# Reading a nanobody interface on an SMI1 / KNR4 family protein

A glutamate on a strand of the target, an SMI1 / KNR4 family protein, stood out in the modelled binding site, where arginines from the starting nanobody's CDR2 and CDR3 binding loops converged on it. The site also included helical surfaces and a loop that mixed hydrophobic and acidic residues.

Target sequence: MEKSTIEKINDFFANNMIAKGTPSNLDEIAHAEKELGIKFDKDYVYFLLNFGGSLIKNKEIYGLHNSELMGEDSIISLTKRFREEGNEHLDWLIIGTDYAGNPIGISKEGKVLLQDYDNGELNVLAESFEDYILK

Starting nanobody: QGQLVESGGGLVQPGGSLRLSCADAGSTFSENIMGWYRQAPGKERELVARIGRGGGAAYADFVKGRFTISRDNAKSTLYLQMNSLKPEDTAMYYCAKRVNLGPGRWRDYWGQGTRVTVSA

Here is the predicted structure of the unmutated complex.
Amino acid sequence: MEKSTIEKINDFFANNMIAKGTPSNLDEIAHAEKELGIKFDKDYVYFLLNFGGSLIKNKEIYGLHNSELMGEDSIISLTKRFREEGNEHLDWLIIGTDYAGNPIGISKEGKVLLQDYDNGELNVLAESFEDYILK
Amino acid sequence: QGQLVESGGGLVQPGGSLRLSCADAGSTFSENIMGWYRQAPGKERELVARIGRGGGAAYADFVKGRFTISRDNAKSTLYLQMNSLKPEDTAMYYCAKRVNLGPGRWRDYWGQGTRVTVSA
Repeated sequence: MEKSTIEKINDFFANNMIAKGTPSNLDEIAHAEKELGIKFDKDYVYFLLNFGGSLIKNKEIYGLHNSELMGEDSIISLTKRFREEGNEHLDWLIIGTDYAGNPIGISKEGKVLLQDYDNGELNVLAESFEDYILK
Repeated sequence: QGQLVESGGGLVQPGGSLRLSCADAGSTFSENIMGWYRQAPGKERELVARIGRGGGAAYADFVKGRFTISRDNAKSTLYLQMNSLKPEDTAMYYCAKRVNLGPGRWRDYWGQGTRVTVSA
């Protein structure tokens, strides 16, 4: 993750400390990867290690330990929920939802995707997790 | 039920103040994370401020200390005090509450919006 992106995240938290989650450790992340059968994106792992699940401007980015301004569910329970609701073979990591509750996740290729259940469309929100944070 | 009804919008001159209110008829107000959002013409809806169950708040960068979110759990009402208003604050302002419906399940409920116009 670029230093300039990290600085923007820290600037936001300097004025909004309650929006910051609790950092995870490598053992917790490895457990989540094994539990979900998903290898996590490198920039997302950096985010978990340094910030945890956080509200960044307009975006809720769920982790293993989330800000009190967010829901308490982990990425484990989020991803399992969407698998149970009709996508048993879902292989992206769910990191949040849009306003309507549609899942937002990181694909194996590192893209950030939105599955719109109302129209069935799959939308690319960003080409990388870092770009998603910056939008 | 749990309908959210915003009020307090209107026409105001630059530098003026408005206080928005959001009444929640539902029974779970004190349990919900609440927020104010806005949508200007031709722009996407954006977060203005969010407030947790314990009263801790976060603000968008553009607020810059001009707005204050607060809640009165006894009256089931969310507030947004808006000071030093600028023309770029012109937008529809929406109240939202997050209701927890179970593990990995939540839903945002939205009010109808109240219009704020900042113009000479």

Residues are numbered sequentially along each chain, not by an antibody scheme, which makes that glutamate Glu60. Each trial mutated the running best, the best nanobody up to that point. All structures and effects here are model predictions, untested by experiment.

## The charged surface around target Glu60 and Arg81

Trial 1 changed arginine 105 to glutamate, and predicted affinity hardly departed from that of the starting design. In CDR3, Arg105 had formed a salt bridge with target Glu85 while lying against the like-charged target Arg81. Glutamate kept the Arg81 packing but shed both attraction and repulsion, which may have cancelled out.

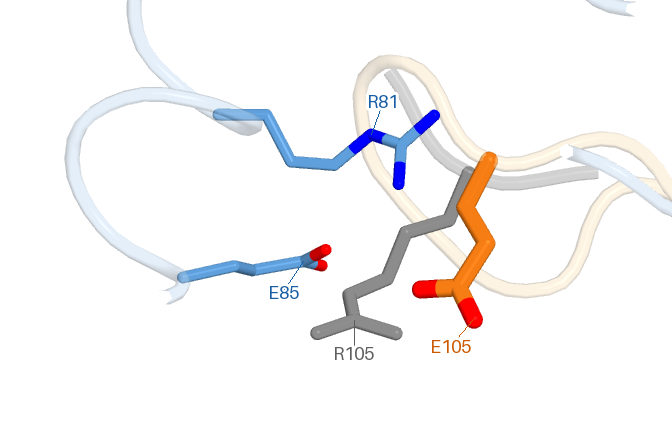
Arginine 105 to glutamate, with the old side chain gray, the new one orange, and target Arg81 and Glu85 blue. These views use one predicted model apiece and draw its polar contacts as dashes; the description keeps to bonds found in a majority of the models.

With arginine 50 to serine in place in trial 2, predicted binding was weaker than for the running best. The CDR2 arginine had paired with target Glu60, packed against target Leu55 and Leu69, and hydrogen-bonded to the Leu69 backbone. Serine only grazed the leucines, probably lacking both the reach and the charge for this position.

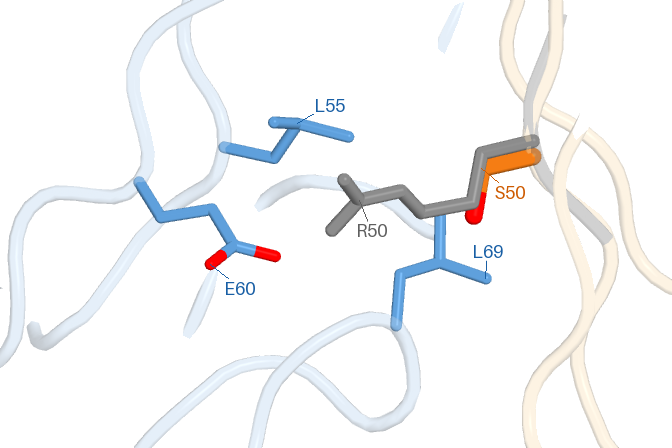
Arginine 50 to serine, beside target Leu55, Glu60 and Leu69.

Trial 3 combined asparagine 100 to arginine with arginine 105 to tyrosine, and predicted binding improved. In CDR3, Asn100 had lacked a steady partner, whereas arginine formed a salt bridge with target Asp73. Tyr105 gave up the bridge to target Glu85 but rested on target Arg81 without repulsion. Either mutation could have helped, and both were carried forward.

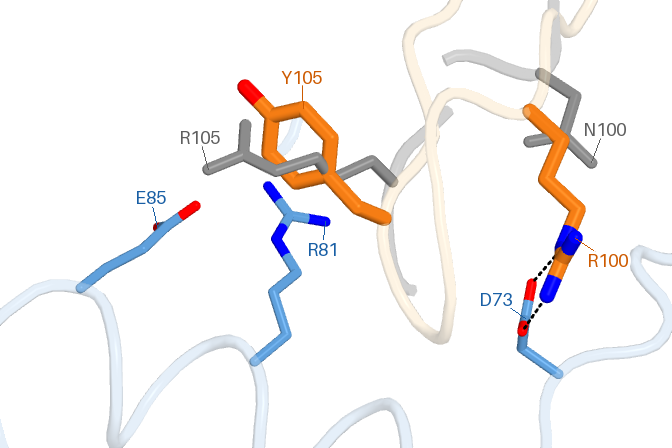
Asparagine 100 to arginine and arginine 105 to tyrosine, with target Asp73, Arg81 and Glu85.

Introducing arginine 98 to leucine and tyrosine 105 to tryptophan in trial 4 lowered predicted affinity. Leucine, being nonpolar, could replace neither the CDR3 arginine's salt bridge to target Glu60 nor its hydrogen bond to target Tyr62. Trp105 lay against target Gly101 instead of Arg81. The lost polar contacts were a plausible cause, though neither mutation was tested alone.

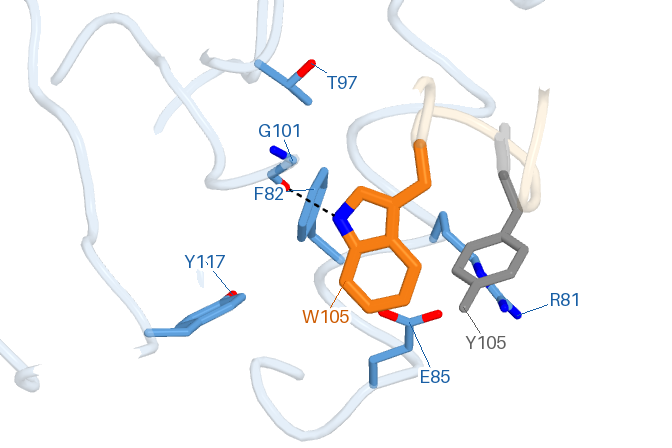
Tyrosine 105 to tryptophan, among target residues including Arg81, Glu85 and Gly101.

Trial 5 paired arginine 50 to tyrosine with tryptophan 106 to tyrosine, and predicted affinity declined steeply from the running best. Arg50 had bridged to target Glu60, and Trp106 in CDR3 had packed against target Tyr62, Leu78 and Thr97. The variant could not be placed reliably on the target, leaving its contacts and each mutation's share unknown.

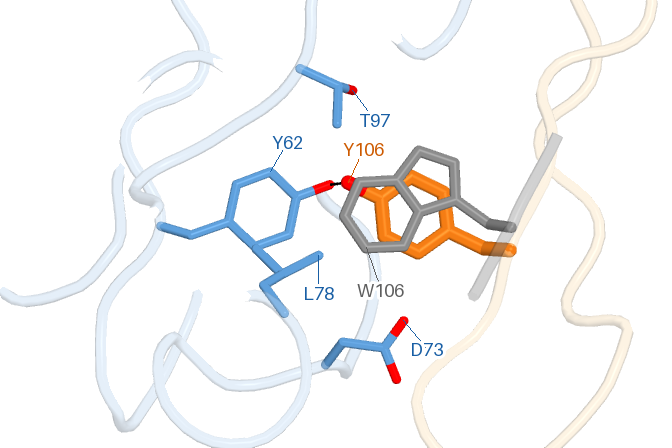
Tryptophan 106 to tyrosine, with target Tyr62, Asp73, Leu78 and Thr97.

With arginine 50 to lysine in trial 6, modelled binding was stronger, and the variant became the running best. Lysine preserved the salt bridge to target Glu60, the hydrogen bond to the target Leu69 backbone and the contact with target Leu55, while packing less against Glu60 and Leu69. Its smaller charged tip may have fitted more easily, but no new contact explained the gain.

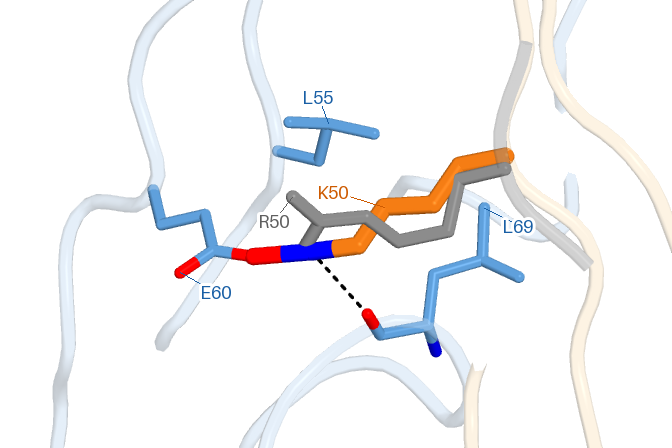
Arginine 50 to lysine, beside target Leu55, Glu60 and Leu69.

## The target loop from Glu68 to Asp73 and the nearby helix

In trial 7, under isoleucine 33 to proline and proline 103 to isoleucine, predicted binding was impaired. Ile33 in CDR1 had covered target Leu69 and Met70, but proline reached only Leu69. Position 103 in CDR3 merely brushed target Asp73 and Ser77 in either form. Lost hydrophobic packing may have mattered, as may the backbone effects of adding or removing a proline.

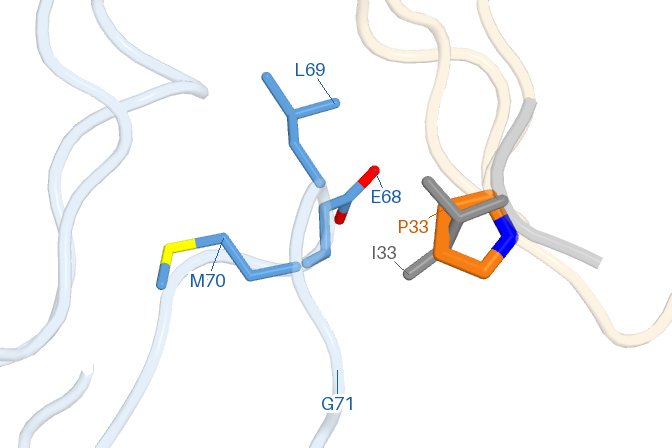
Isoleucine 33 to proline, with target Glu68, Leu69, Met70 and Gly71.

Introducing arginine 53 to lysine and arginine 100 to glutamate in trial 8 kept predicted affinity about level. Arg53 in CDR2 had no stable contact in the running best, and lysine only skimmed target Glu72. Glu100 gave up salt bridges to target Glu72 and Asp73 and put a negative charge near Asp73. The contacts did not explain why this was tolerated. As with every tie, the running best stayed unchanged.

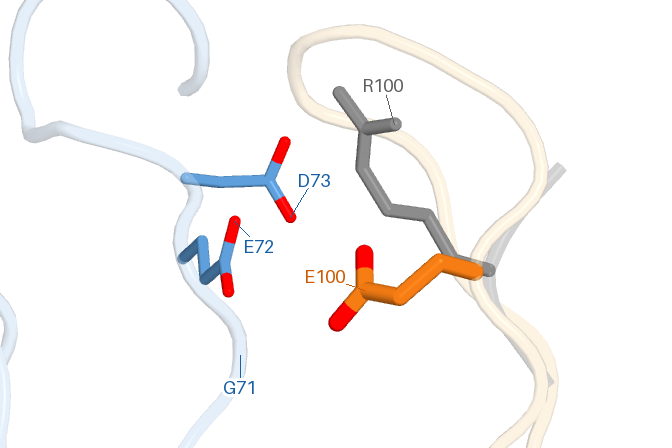
Arginine 100 to glutamate, with target Gly71, Glu72 and Asp73.

Trial 9 changed tryptophan 106 to glutamate, with no clear departure from the running best in computed affinity. The ring had packed against target Tyr62 and Leu78. Glutamate instead touched target Gly71 and hydrogen-bonded to target Tyr62 and the Glu72 backbone. These bonds perhaps offset the lost packing and the like charge of nearby target Asp73.

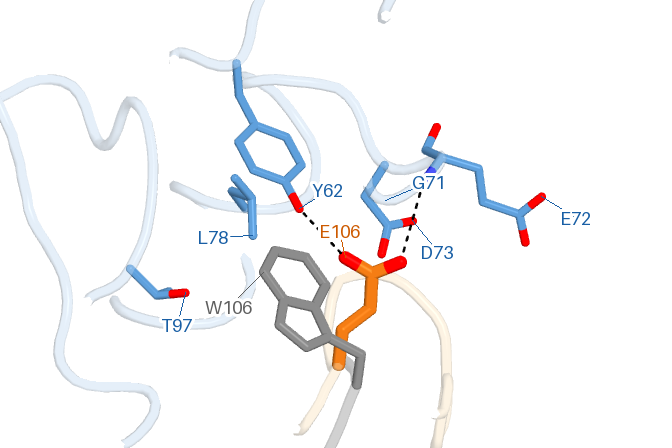
Tryptophan 106 to glutamate, among target residues including Tyr62, Glu72, Asp73 and Leu78.

With tyrosine 105 to arginine in trial 10, predicted binding was about the same as for the running best. Tyr105 had by then packed against target Arg81 and Glu85 and hydrogen-bonded to target Glu84. Arginine bridged to those glutamates but again placed positive charge beside Arg81. This reversion suggested that the tyrosine was dispensable, pointing indirectly to Arg100 for the gain in trial 3.

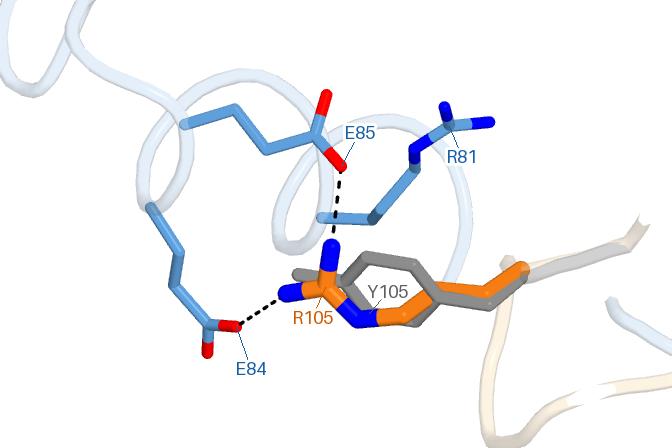
Tyrosine 105 to arginine, with target Arg81, Glu84 and Glu85.

## CDR2 beside target Asn16

Under tyrosine 59 to proline in trial 11, predicted binding was preserved. Proline has no amide hydrogen, and this position's backbone hydrogen bond to target Asn16 disappeared, as did that from binder Leu47 to target Asn58. In possible compensation, binder Ala60 met target Asn58, while binder Asp61 touched target Phe12 and formed a backbone hydrogen bond with target Lys57.

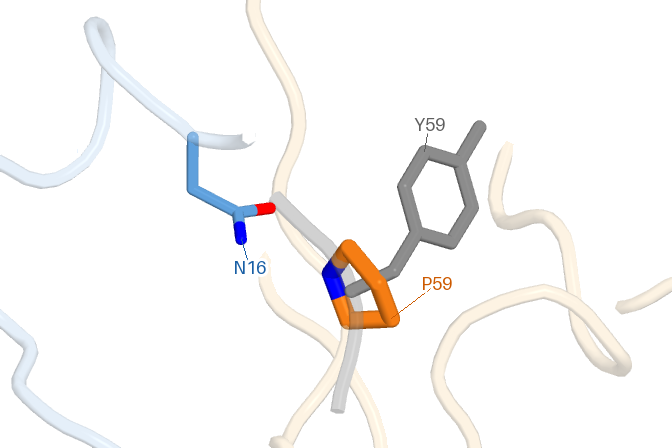
Tyrosine 59 to proline, beside target Asn16.

Introducing alanine 57 to methionine in trial 12 left expected affinity essentially unchanged. Both side chains made only glancing contact with target Asn16 and Ile18, so the extra length apparently found little to grip. Among shifts elsewhere, binder Arg98 gained a hydrogen bond to the target Met70 backbone, and binder Arg100 lost its bridge to target Asp73.

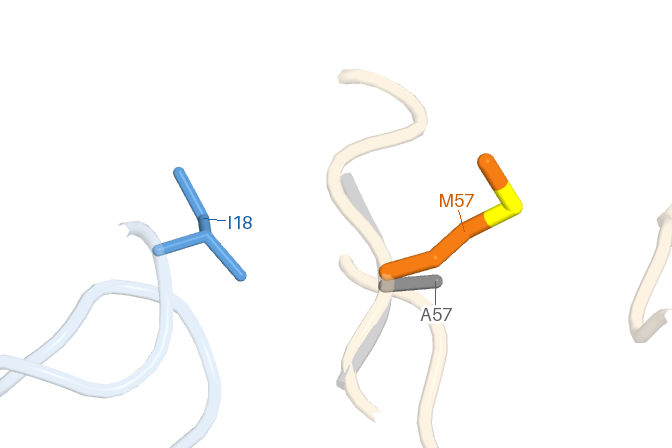
Alanine 57 to methionine, beside target Ile18.

Trial 13 changed alanine 58 to leucine, and predicted affinity declined from the running best. Alanine had touched only target Asn16, to which leucine added target Ala19, Leu55 and Leu69. However, binder Leu47 lost its hold on target Leu55 and Asn58, and binder Tyr59 lost its backbone bond to Asn16. The branched side chain may have fitted awkwardly despite touching more surface.

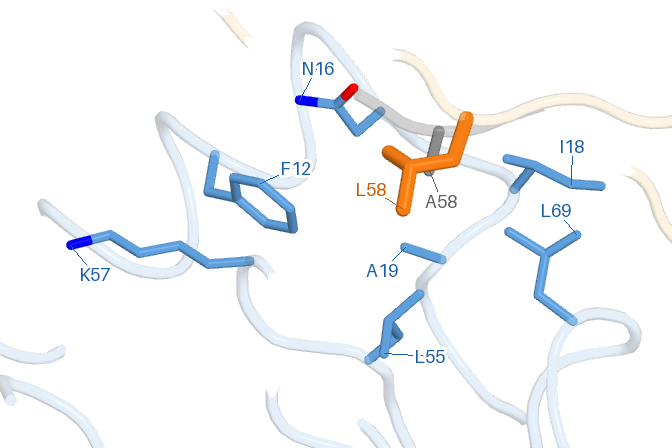
Alanine 58 to leucine, among target residues including Asn16, Ala19, Leu55 and Leu69.

With tyrosine 59 to aspartate in place in trial 14, modelled binding was weaker than for the running best. The backbone bond to target Asn16 survived, while that between binder Leu47 and target Asn58 was lost. Because the proline variant had lost the same bond without penalty, the contacts did not account for this decline.

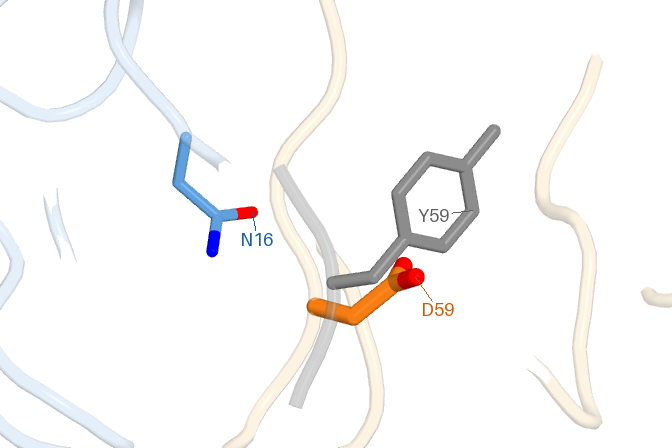
Tyrosine 59 to aspartate, beside target Asn16.

## Target Leu69 and the surfaces around it

Predicted binding under isoleucine 33 to leucine, in trial 15, was preserved. Leucine lay against target Leu69 and Met70 just as isoleucine had. This hydrophobic patch seemed to accept either branching pattern in an aliphatic side chain of that size.

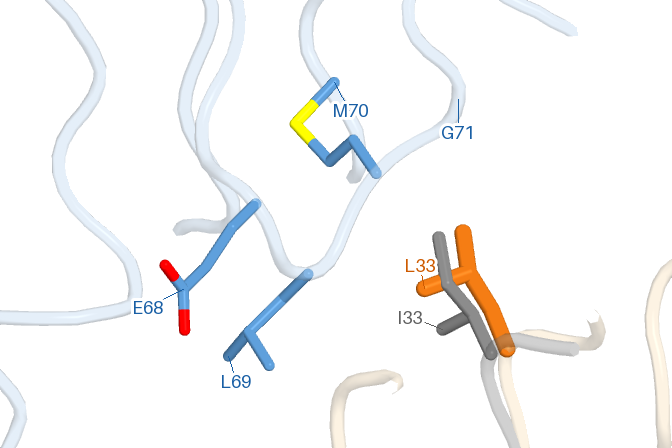
Isoleucine 33 to leucine, with target Glu68, Leu69, Met70 and Gly71.

Introducing glycine 52 to tryptophan in trial 16 sharply lowered predicted affinity. The CDR2 glycine had sat at the edge of contact with target Glu68 and Leu69, and the variant yielded no trustworthy binding arrangement. There was probably no room for a large ring, although the binder loop might also have needed glycine's flexibility.

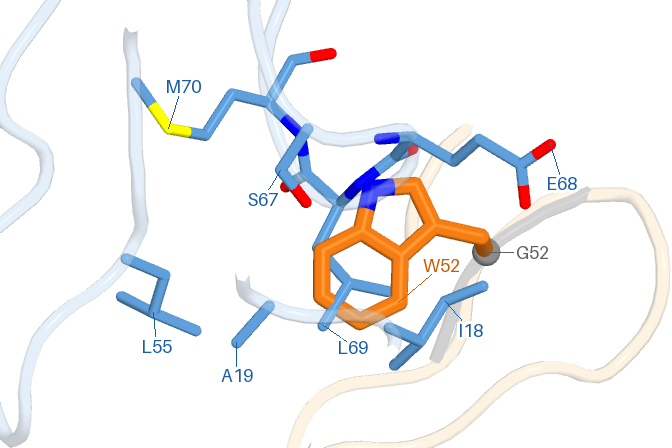
Glycine 52 to tryptophan, laid onto the earlier design's pose, with target residues including Leu55, Glu68 and Leu69.

Trial 17 changed arginine 100 to tyrosine, bringing a decline in computed affinity from the running best. Arginine had formed salt bridges with target Glu72 and Asp73, whereas tyrosine scarcely reached Asp73. Arginine thus appeared useful against this acidic loop. Charge alone could not be the explanation, however, since glutamate had been tolerated here alongside binder Lys53.

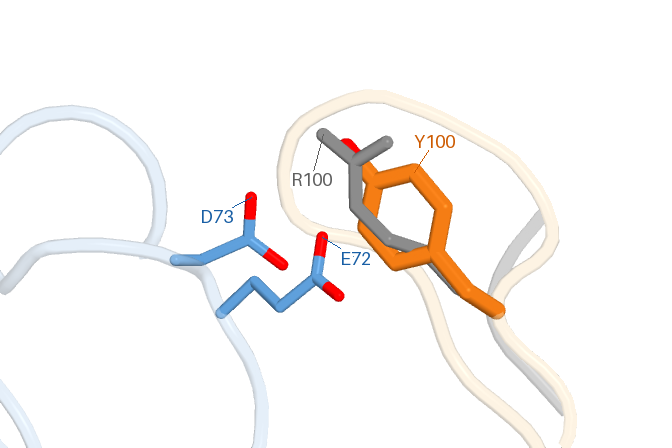
Arginine 100 to tyrosine, with target Glu72 and Asp73.

With alanine 58 to tyrosine in trial 18, predicted binding was stronger than for the running best, and the mutation was kept. Tyrosine retained the contact with target Asn16, spread across target Phe12, Leu55, Lys57 and Leu69, and hydrogen-bonded to the Lys57 backbone. Other contacts shifted, including loss of the backbone bond from binder Tyr59 to Asn16. Since leucine had fared worse here, the flat ring and its hydroxyl probably mattered more than bulk alone.

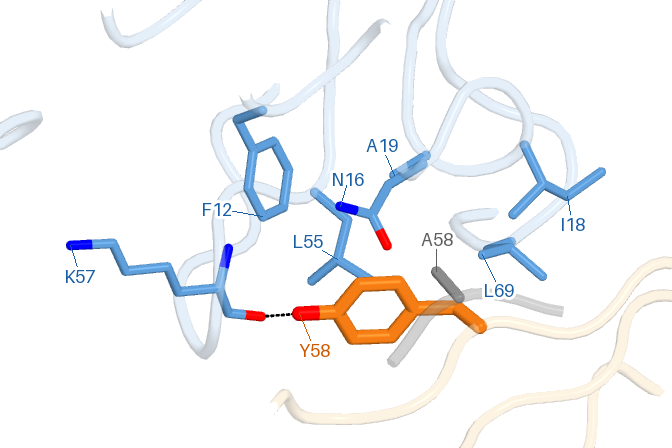
Alanine 58 to tyrosine, among target residues including Phe12, Asn16, Leu55, Lys57 and Leu69.

## The interface as a whole

The best design overall carried arginine 50 to lysine, alanine 58 to tyrosine, asparagine 100 to arginine and arginine 105 to tyrosine. Its predicted binding was far better than that of the starting nanobody, and its interface was modelled with confidence.

Final nanobody: QGQLVESGGGLVQPGGSLRLSCADAGSTFSENIMGWYRQAPGKERELVAKIGRGGGAYYADFVKGRFTISRDNAKSTLYLQMNSLKPEDTAMYYCAKRVRLGPGYWRDYWGQGTRVTVSA

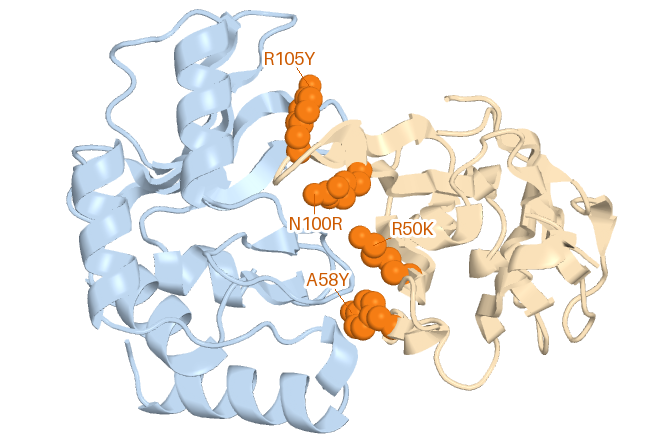
The final complex, with the target pale blue, the binder pale orange and the side chains that differ from the start as orange spheres.

The predictions favored a binder that met the target's acidic residues with long, positive side chains: Lys50 and Arg98 at target Glu60, and Arg100 near target Glu72 and Asp73. The evidence was firmest at position 50. Arg98 was never changed alone, and Arg100 had no steady contact in the final model.

They also favored covering the surface around target Leu55 and Leu69, with tyrosine at binder position 58 and isoleucine or leucine at 33. Binder framework residues completed the interface, with Leu47 against target Leu55 and Tyr37, Arg45 and Trp110 against target Tyr99, though none was varied. Binder positions 57, 105 and 106 each accepted quite different side chains.

The binder changes that the predictions argued against were serine at 50, leucine at 58, aspartate at 59, tyrosine at 100 and, most strongly among single mutations, a bulky tryptophan in place of Gly52.